# Mutating a minibinder against a Microbacteriaceae metalloprotease

The target is a metalloprotease from Microbacteriaceae.

Target sequence: MDVIVSRSGGFAGLRREWRVDVEQQPDERAWHDLLGSLPWDDADGDSPASADRFVYEIRVQTHHVRLGETELDGAWRELVDRVKKAQPR

Starting binder: SRRRRLRRLRRLRRRLKRMKDATFRRYMAARALGEGADPALIFALMDSLDAYSEMIWEAESEIAALQ

Modelled complex:
Amino acid sequence: MDVIVSRSGGFAGLRREWRVDVEQQPDERAWHDLLGSLPWDDADGDSPASADRFVYEIRVQTHHVRLGETELDGAWRELVDRVKKAQPR
Amino acid sequence: SRRRRLRRLRRLRRRLKRMKDATFRRYMAARALGEGADPALIFALMDSLDAYSEMIWEAESEIAALQ
């Protein structure tokens, strides 16, 4: 199961992508627990476009959310941080 | 120690914010030249601003994990 995080926007308008296969992680149970705790159905893609802010897209299986950097709260921020740390490139 | 690491991360975040602010001022000045602006410099400053934002994000995440 892949967790895909992409970041776009900012001043340069460049796109970066991070991907982790949860089943290949040493802490797979913690990944499933975090993913299961997220409010996927409540996350709206209403982030305004801004040259000075990043926008994140998170895709897991059939779930797809789009959040501005200022809308990444608690568990969403933890997910992004975990994916970035698992697949630094 | 945890307290020592927190102090280092907070100093780093403060320094990164100052560097981003200085870089933003350079970006604004470079853009203000209009037709005389150097596009390569402007793109380099844009890249630097985004890099500082990324570093600040990482520092804030580490601080939150330790608090």

All structures and outcomes here are computed rather than measured, with effects on binding inferred from models of the complex.

## The acidic residues of helix 2

The first variant changes the binder's E to W at position 54, which likely disfavors complex formation. In the starting design, E54 sits on helix 2 and forms salt bridges with target strand residues R7 and R16. Tryptophan has no charge to pair with them, which may be why the variant cannot be placed reliably. The starting design remains the template, the best design so far and the basis for the next variant.

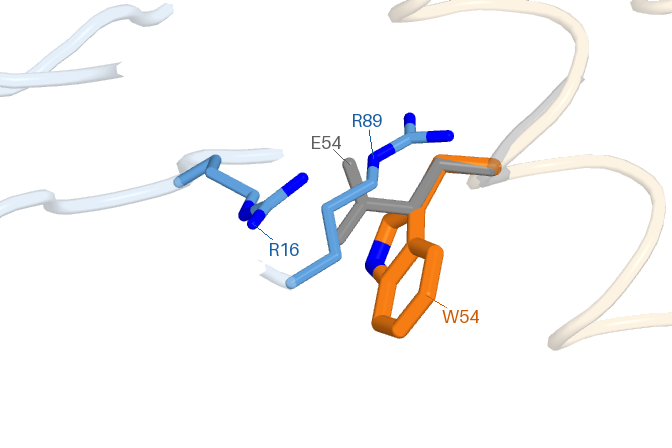
E to W at position 54, with the old binder laid onto the new pose, the old side chain gray, the new one orange, and target R16 and R89 blue. Here and below, any dashes link polar atoms that lie close in one sampled model; only those that persist from model to model count as bonds in the text.

Think of D to Y at position 50 as a predicted downgrade to binding. Binder D50 lies against target G10, F11 and F54 and hydrogen bonds to the backbone of F11 and A12. A small carboxylate suits a loop's backbone amides, and a bulky ring probably cannot take its place. No dependable complex emerges, and the template stays.

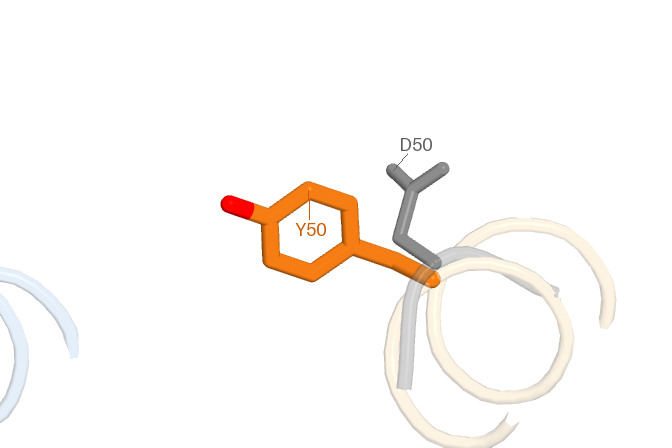
D to Y at position 50, with the old binder laid onto the new pose and no target residue near enough to draw.

## Target F11 and the target helix

F to V at position 24 is classified as affinity-reducing in the prediction. Binder F24, on helix 1, rests against target F11. Valine is plausibly too short to replace this contact between aromatic rings, though the variant's placement is too uncertain to confirm that. The template keeps F24.

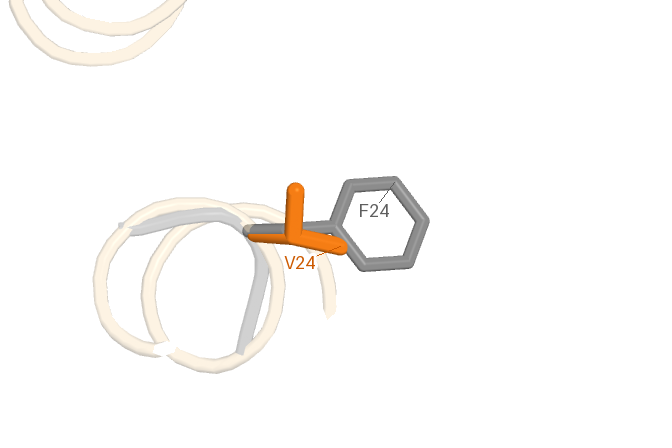
F to V at position 24, with the old binder laid onto the new pose and no target residue within drawing range.

Combining R to L at position 26 with W to D at position 57 likely disfavors complex formation. Binder R26 has no consistent target contact, whereas W57 lies against target L72, R77 and V80 and hydrogen bonds with R77 and D81. The variant has no clear binding mode and is dropped. Losing the large ring is the likelier cause, but the two mutations are not tested separately.

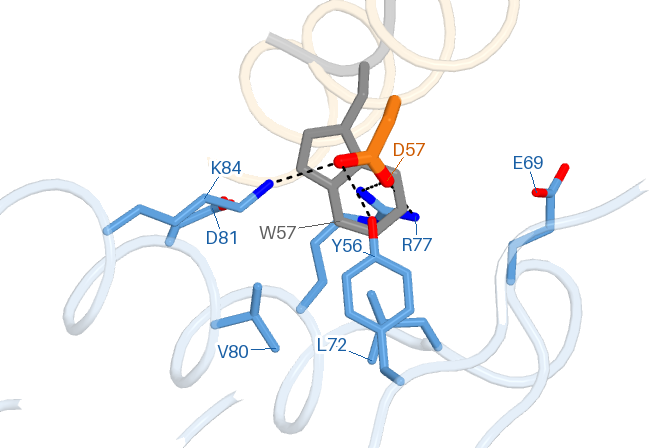
W to D at position 57, with target residues including L72, R77, V80 and D81.

Think of M to A at position 46 as an expected upgrade to binding. On binder helix 2, alanine touches target F11 and A12 just as methionine does, and binder W57 gains packing against target D81. A smaller side chain may let the helix settle more comfortably against the loop. This variant becomes the template.

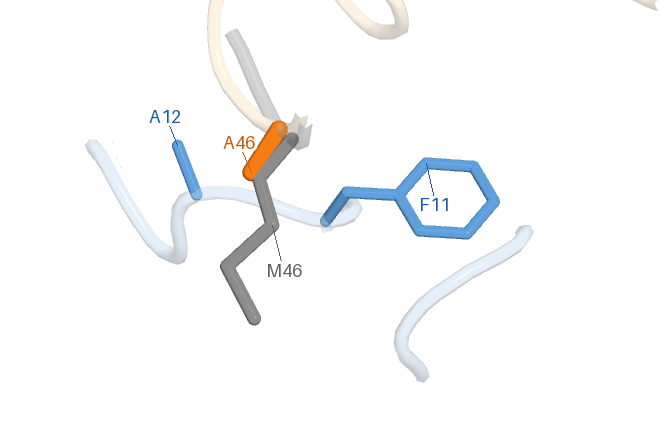
M to A at position 46, with target F11 and A12.

The variant with F to Y at position 24 and S to L at position 61 is classed as reducing predicted affinity. Binder Y24 still touches target F11. Binder L61, however, only rests against target R77 and D81, where serine hydrogen bonds to both, and binder W57 loses its hydrogen bonds to the same pair. These charged helix residues seem to prefer a small polar partner, although Y24 may share the blame. Neither mutation is kept.

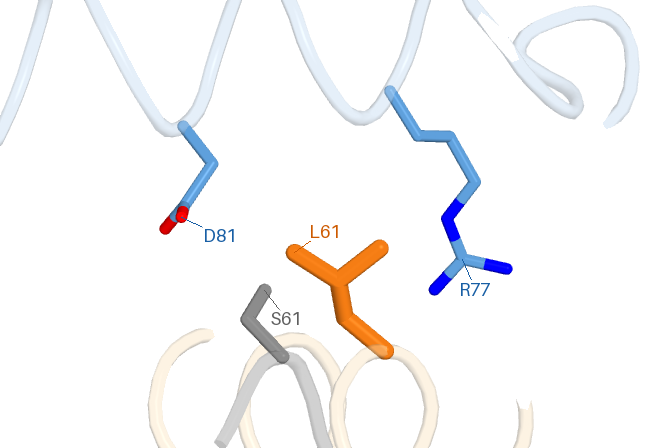
S to L at position 61, with target R77 and D81.

## Near target L14 and K84

D to V at position 47 likely favors complex formation. Both side chains only graze target A12 and L14, and binder W57 loses packing against target Y56, V80 and D81, so the contacts do not explain the gain. Removing a charge beside nonpolar residues is one possible benefit. V47 joins A46 in the template.

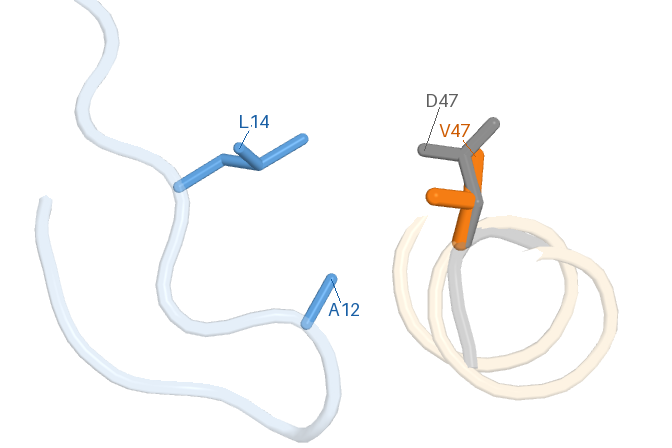
D to V at position 47, with target A12 and L14.

Think of M to K at position 28 plus E to D at position 58 as a modelled upgrade to binding. Binder position 28 makes no lasting contact before or after. E58 makes none either, but the shorter D58 forms a salt bridge with target K84, and binder E54 now pairs with K84 too. These charge pairs offer a reasonable explanation, though neither mutation can be credited alone. Both enter the template.

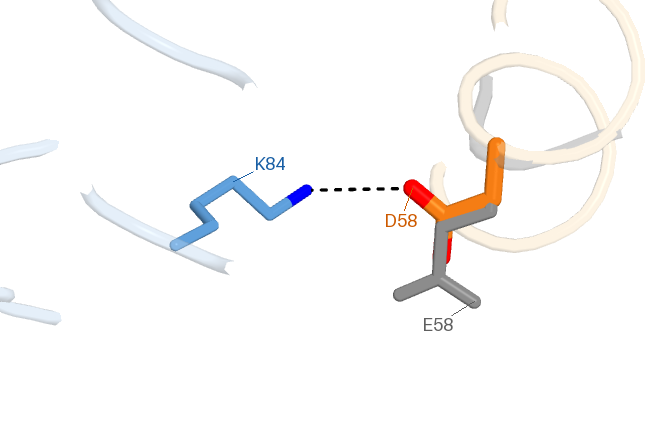
E to D at position 58, with target K84.

## The binder's contact face and its surroundings

G to E at position 36 with W to G at position 57 is predicted to be strongly affinity-reducing. Binder G36 is a loop residue with no regular target partner. Glycine at position 57 removes the ring that lies against target L72 and R77 and hydrogen bonds to D81, and it may also loosen helix 2. That loss is the more obvious suspect for the poorly defined complex. The template is unchanged.

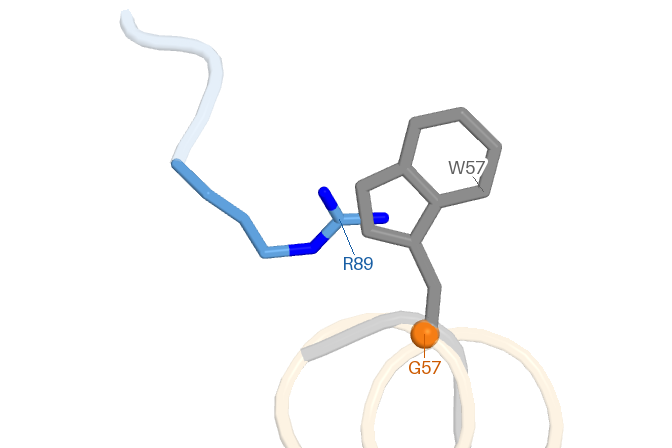
W to G at position 57, with the old binder laid onto the new pose and target R89 shown.

L to A at position 33 likely leaves complex formation about the same. Neither side chain at this site on binder helix 1 consistently reaches the target, so there appears to be little to gain or lose. The template retains L33.

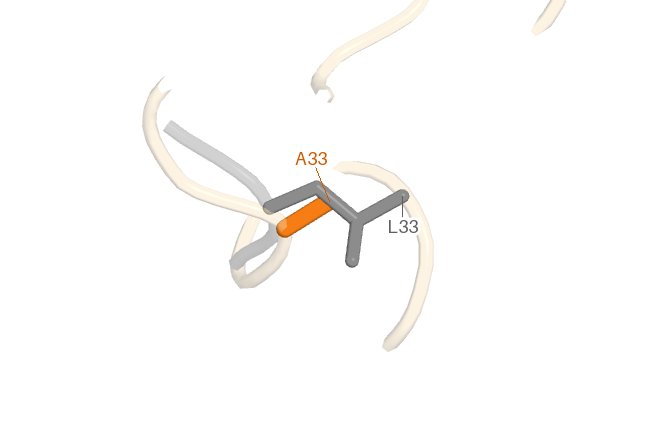
L to A at position 33, with no target residue close enough to draw.

Think of D to Y at position 50 together with D to F at position 58 as a large predicted downgrade to binding. The binder gives up both the carboxylate that bonds to the backbone of target F11 and A12 and the one that pairs with target K84. The variant has no trustworthy placement and is set aside. Y50 is already unfavorable alone on the earlier template, while the share due to F58 is unknown.

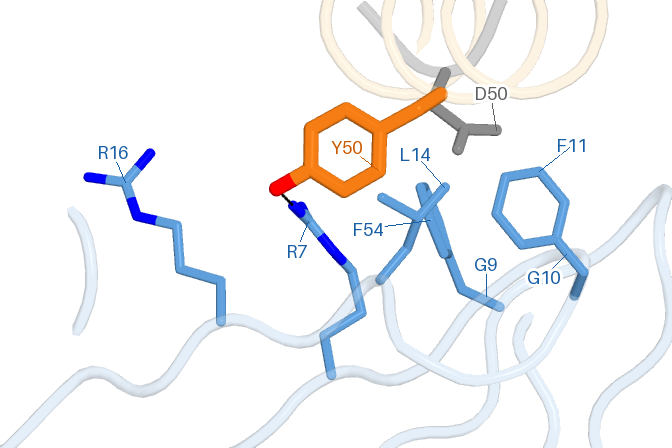
D to Y at position 50, with target residues including G10, F11 and F54.

For F to L at position 43 with W to E at position 57, the computed classification is strongly affinity-reducing. In the template, binder F43 touches target L14, and W57 engages target L72, R77 and D81. The variant sits differently, with binder L43 against target T70, L72 and D73, and E57 in a salt bridge with target R89. The new contacts apparently do not make up for the original arrangement, and both mutations are discarded.

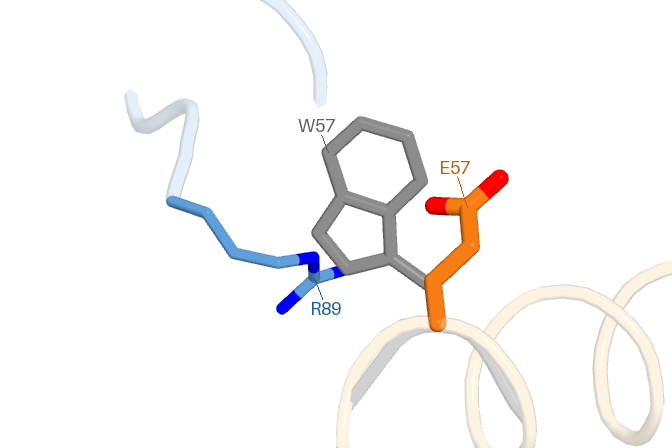
W to E at position 57, with the old binder laid onto the new pose and target R89 shown.

## The target strands and the neighboring loop

V to I at position 47 with E to Y at position 54 likely disfavors complex formation by a wide margin. Binder I47 makes fuller contact with target A12 and L14 than valine does. Y54, though, trades salt bridges with target R7, R16 and K84 for a hydrogen bond to K84, and binder W57 loses its hydrogen bond to target D81. The lost charge pairing probably outweighs any added packing, and the template stands.

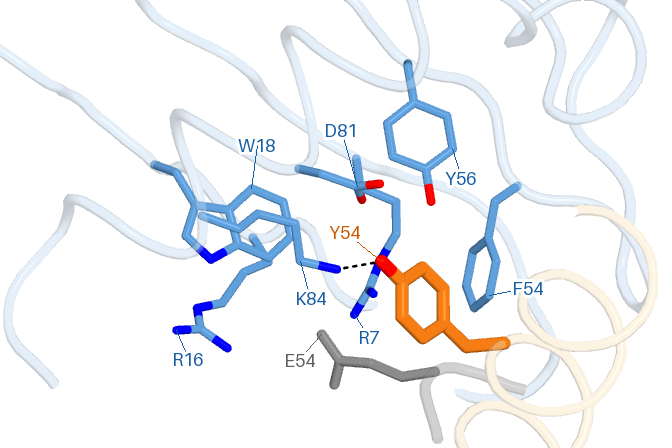
E to Y at position 54, with target residues including R7, R16 and K84.

Think of D to G at position 50 plus E to K at position 54 as a severe downgrade to expected binding. Glycine has no side chain to bond with the target loop, and lysine puts a positive charge at the position facing target R7, R16 and K84. Either could account for the lack of a convincing complex. Neither is carried forward.

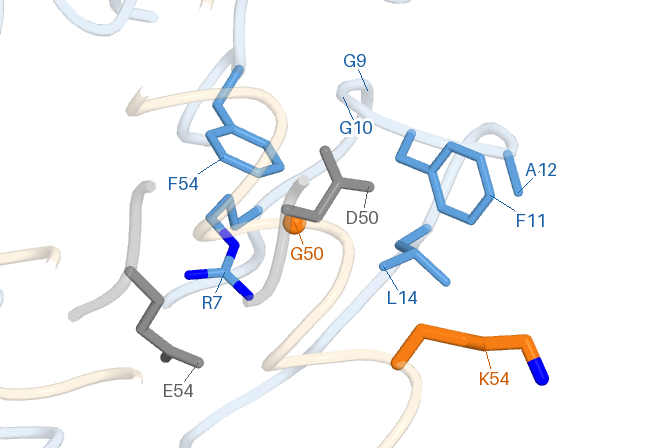
D to G at position 50 and E to K at position 54, with target residues including R7, F11, A12 and F54.

Y to V at position 27 with E to Y at position 54 is classified in the models as strongly affinity-reducing. Binder V27 loses the contact that tyrosine makes with target F11. Y54 hydrogen bonds to target R7 and lies against R7 and F54, but the salt bridges are gone. Both losses may matter, even though binder S53 gains contact with target F54. The template stays as it is.

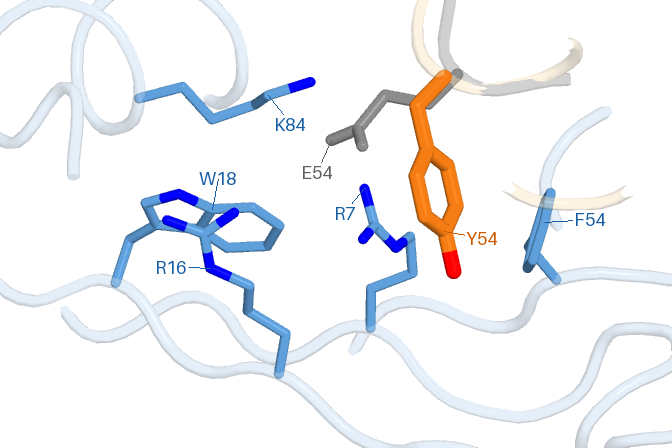
E to Y at position 54, with target R7, R16, W18, F54 and K84.

D to S at position 50 likely disfavors complex formation strongly. Binder S50 still touches target F54, as S53 now does, but it loses the packing against target G10 and F11 and the hydrogen bonds to the backbone of F11 and A12. This single mutation suggests that being small and polar is not enough here, and that aspartate's reach and charge matter. The template keeps D50.

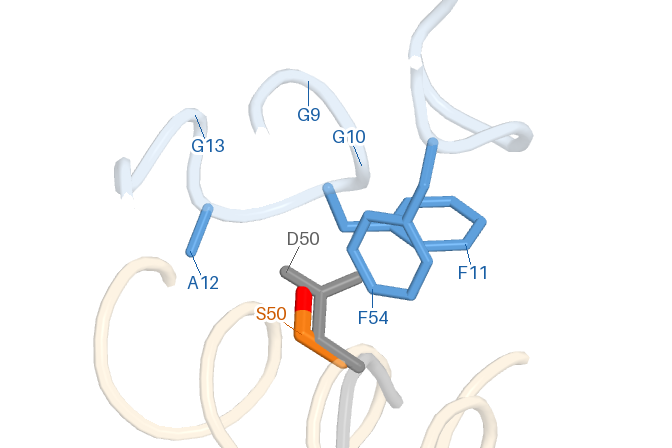
D to S at position 50, with target G9 through G13 and F54.

## The interface as a whole

The best design carries M to K at position 28, M to A at position 46, D to V at position 47 and E to D at position 58. It is predicted to bind far better than the starting design, and its interface is modelled with confidence.

Final binder: SRRRRLRRLRRLRRRLKRMKDATFRRYKAARALGEGADPALIFALAVSLDAYSEMIWDAESEIAALQ

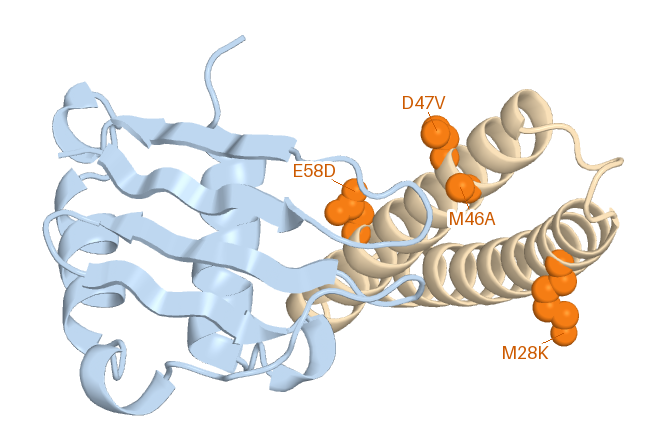
The whole final complex, with the target pale blue, the binder pale orange and the side chains that differ from the start as orange spheres.

The predictions favor a binder that presents D50, E54 and W57 along helix 2. Position 50 calls for aspartate to hydrogen bond with the backbone of the target loop. Position 54 calls for a negative charge facing target R7, R16 and K84, with binder D58 also pairing with K84. Position 57 appears to need a large ring that can both pack and donate a hydrogen bond, supported by a small polar residue at 61, although the evidence for both comes from paired mutations.

Around target F11, the models favor a nonpolar surface made of aromatic residues at binder positions 24 and 27, a small alanine at 46, and L49, which is never varied. Nearby, binder F43 meets target L14, and valine is preferred to aspartate at binder position 47.

The changes to avoid, by these predictions, are removing or reversing the charges at binder positions 50 and 54, replacing W57 with glycine or an acidic residue, and shrinking the aromatic side chains that face target F11.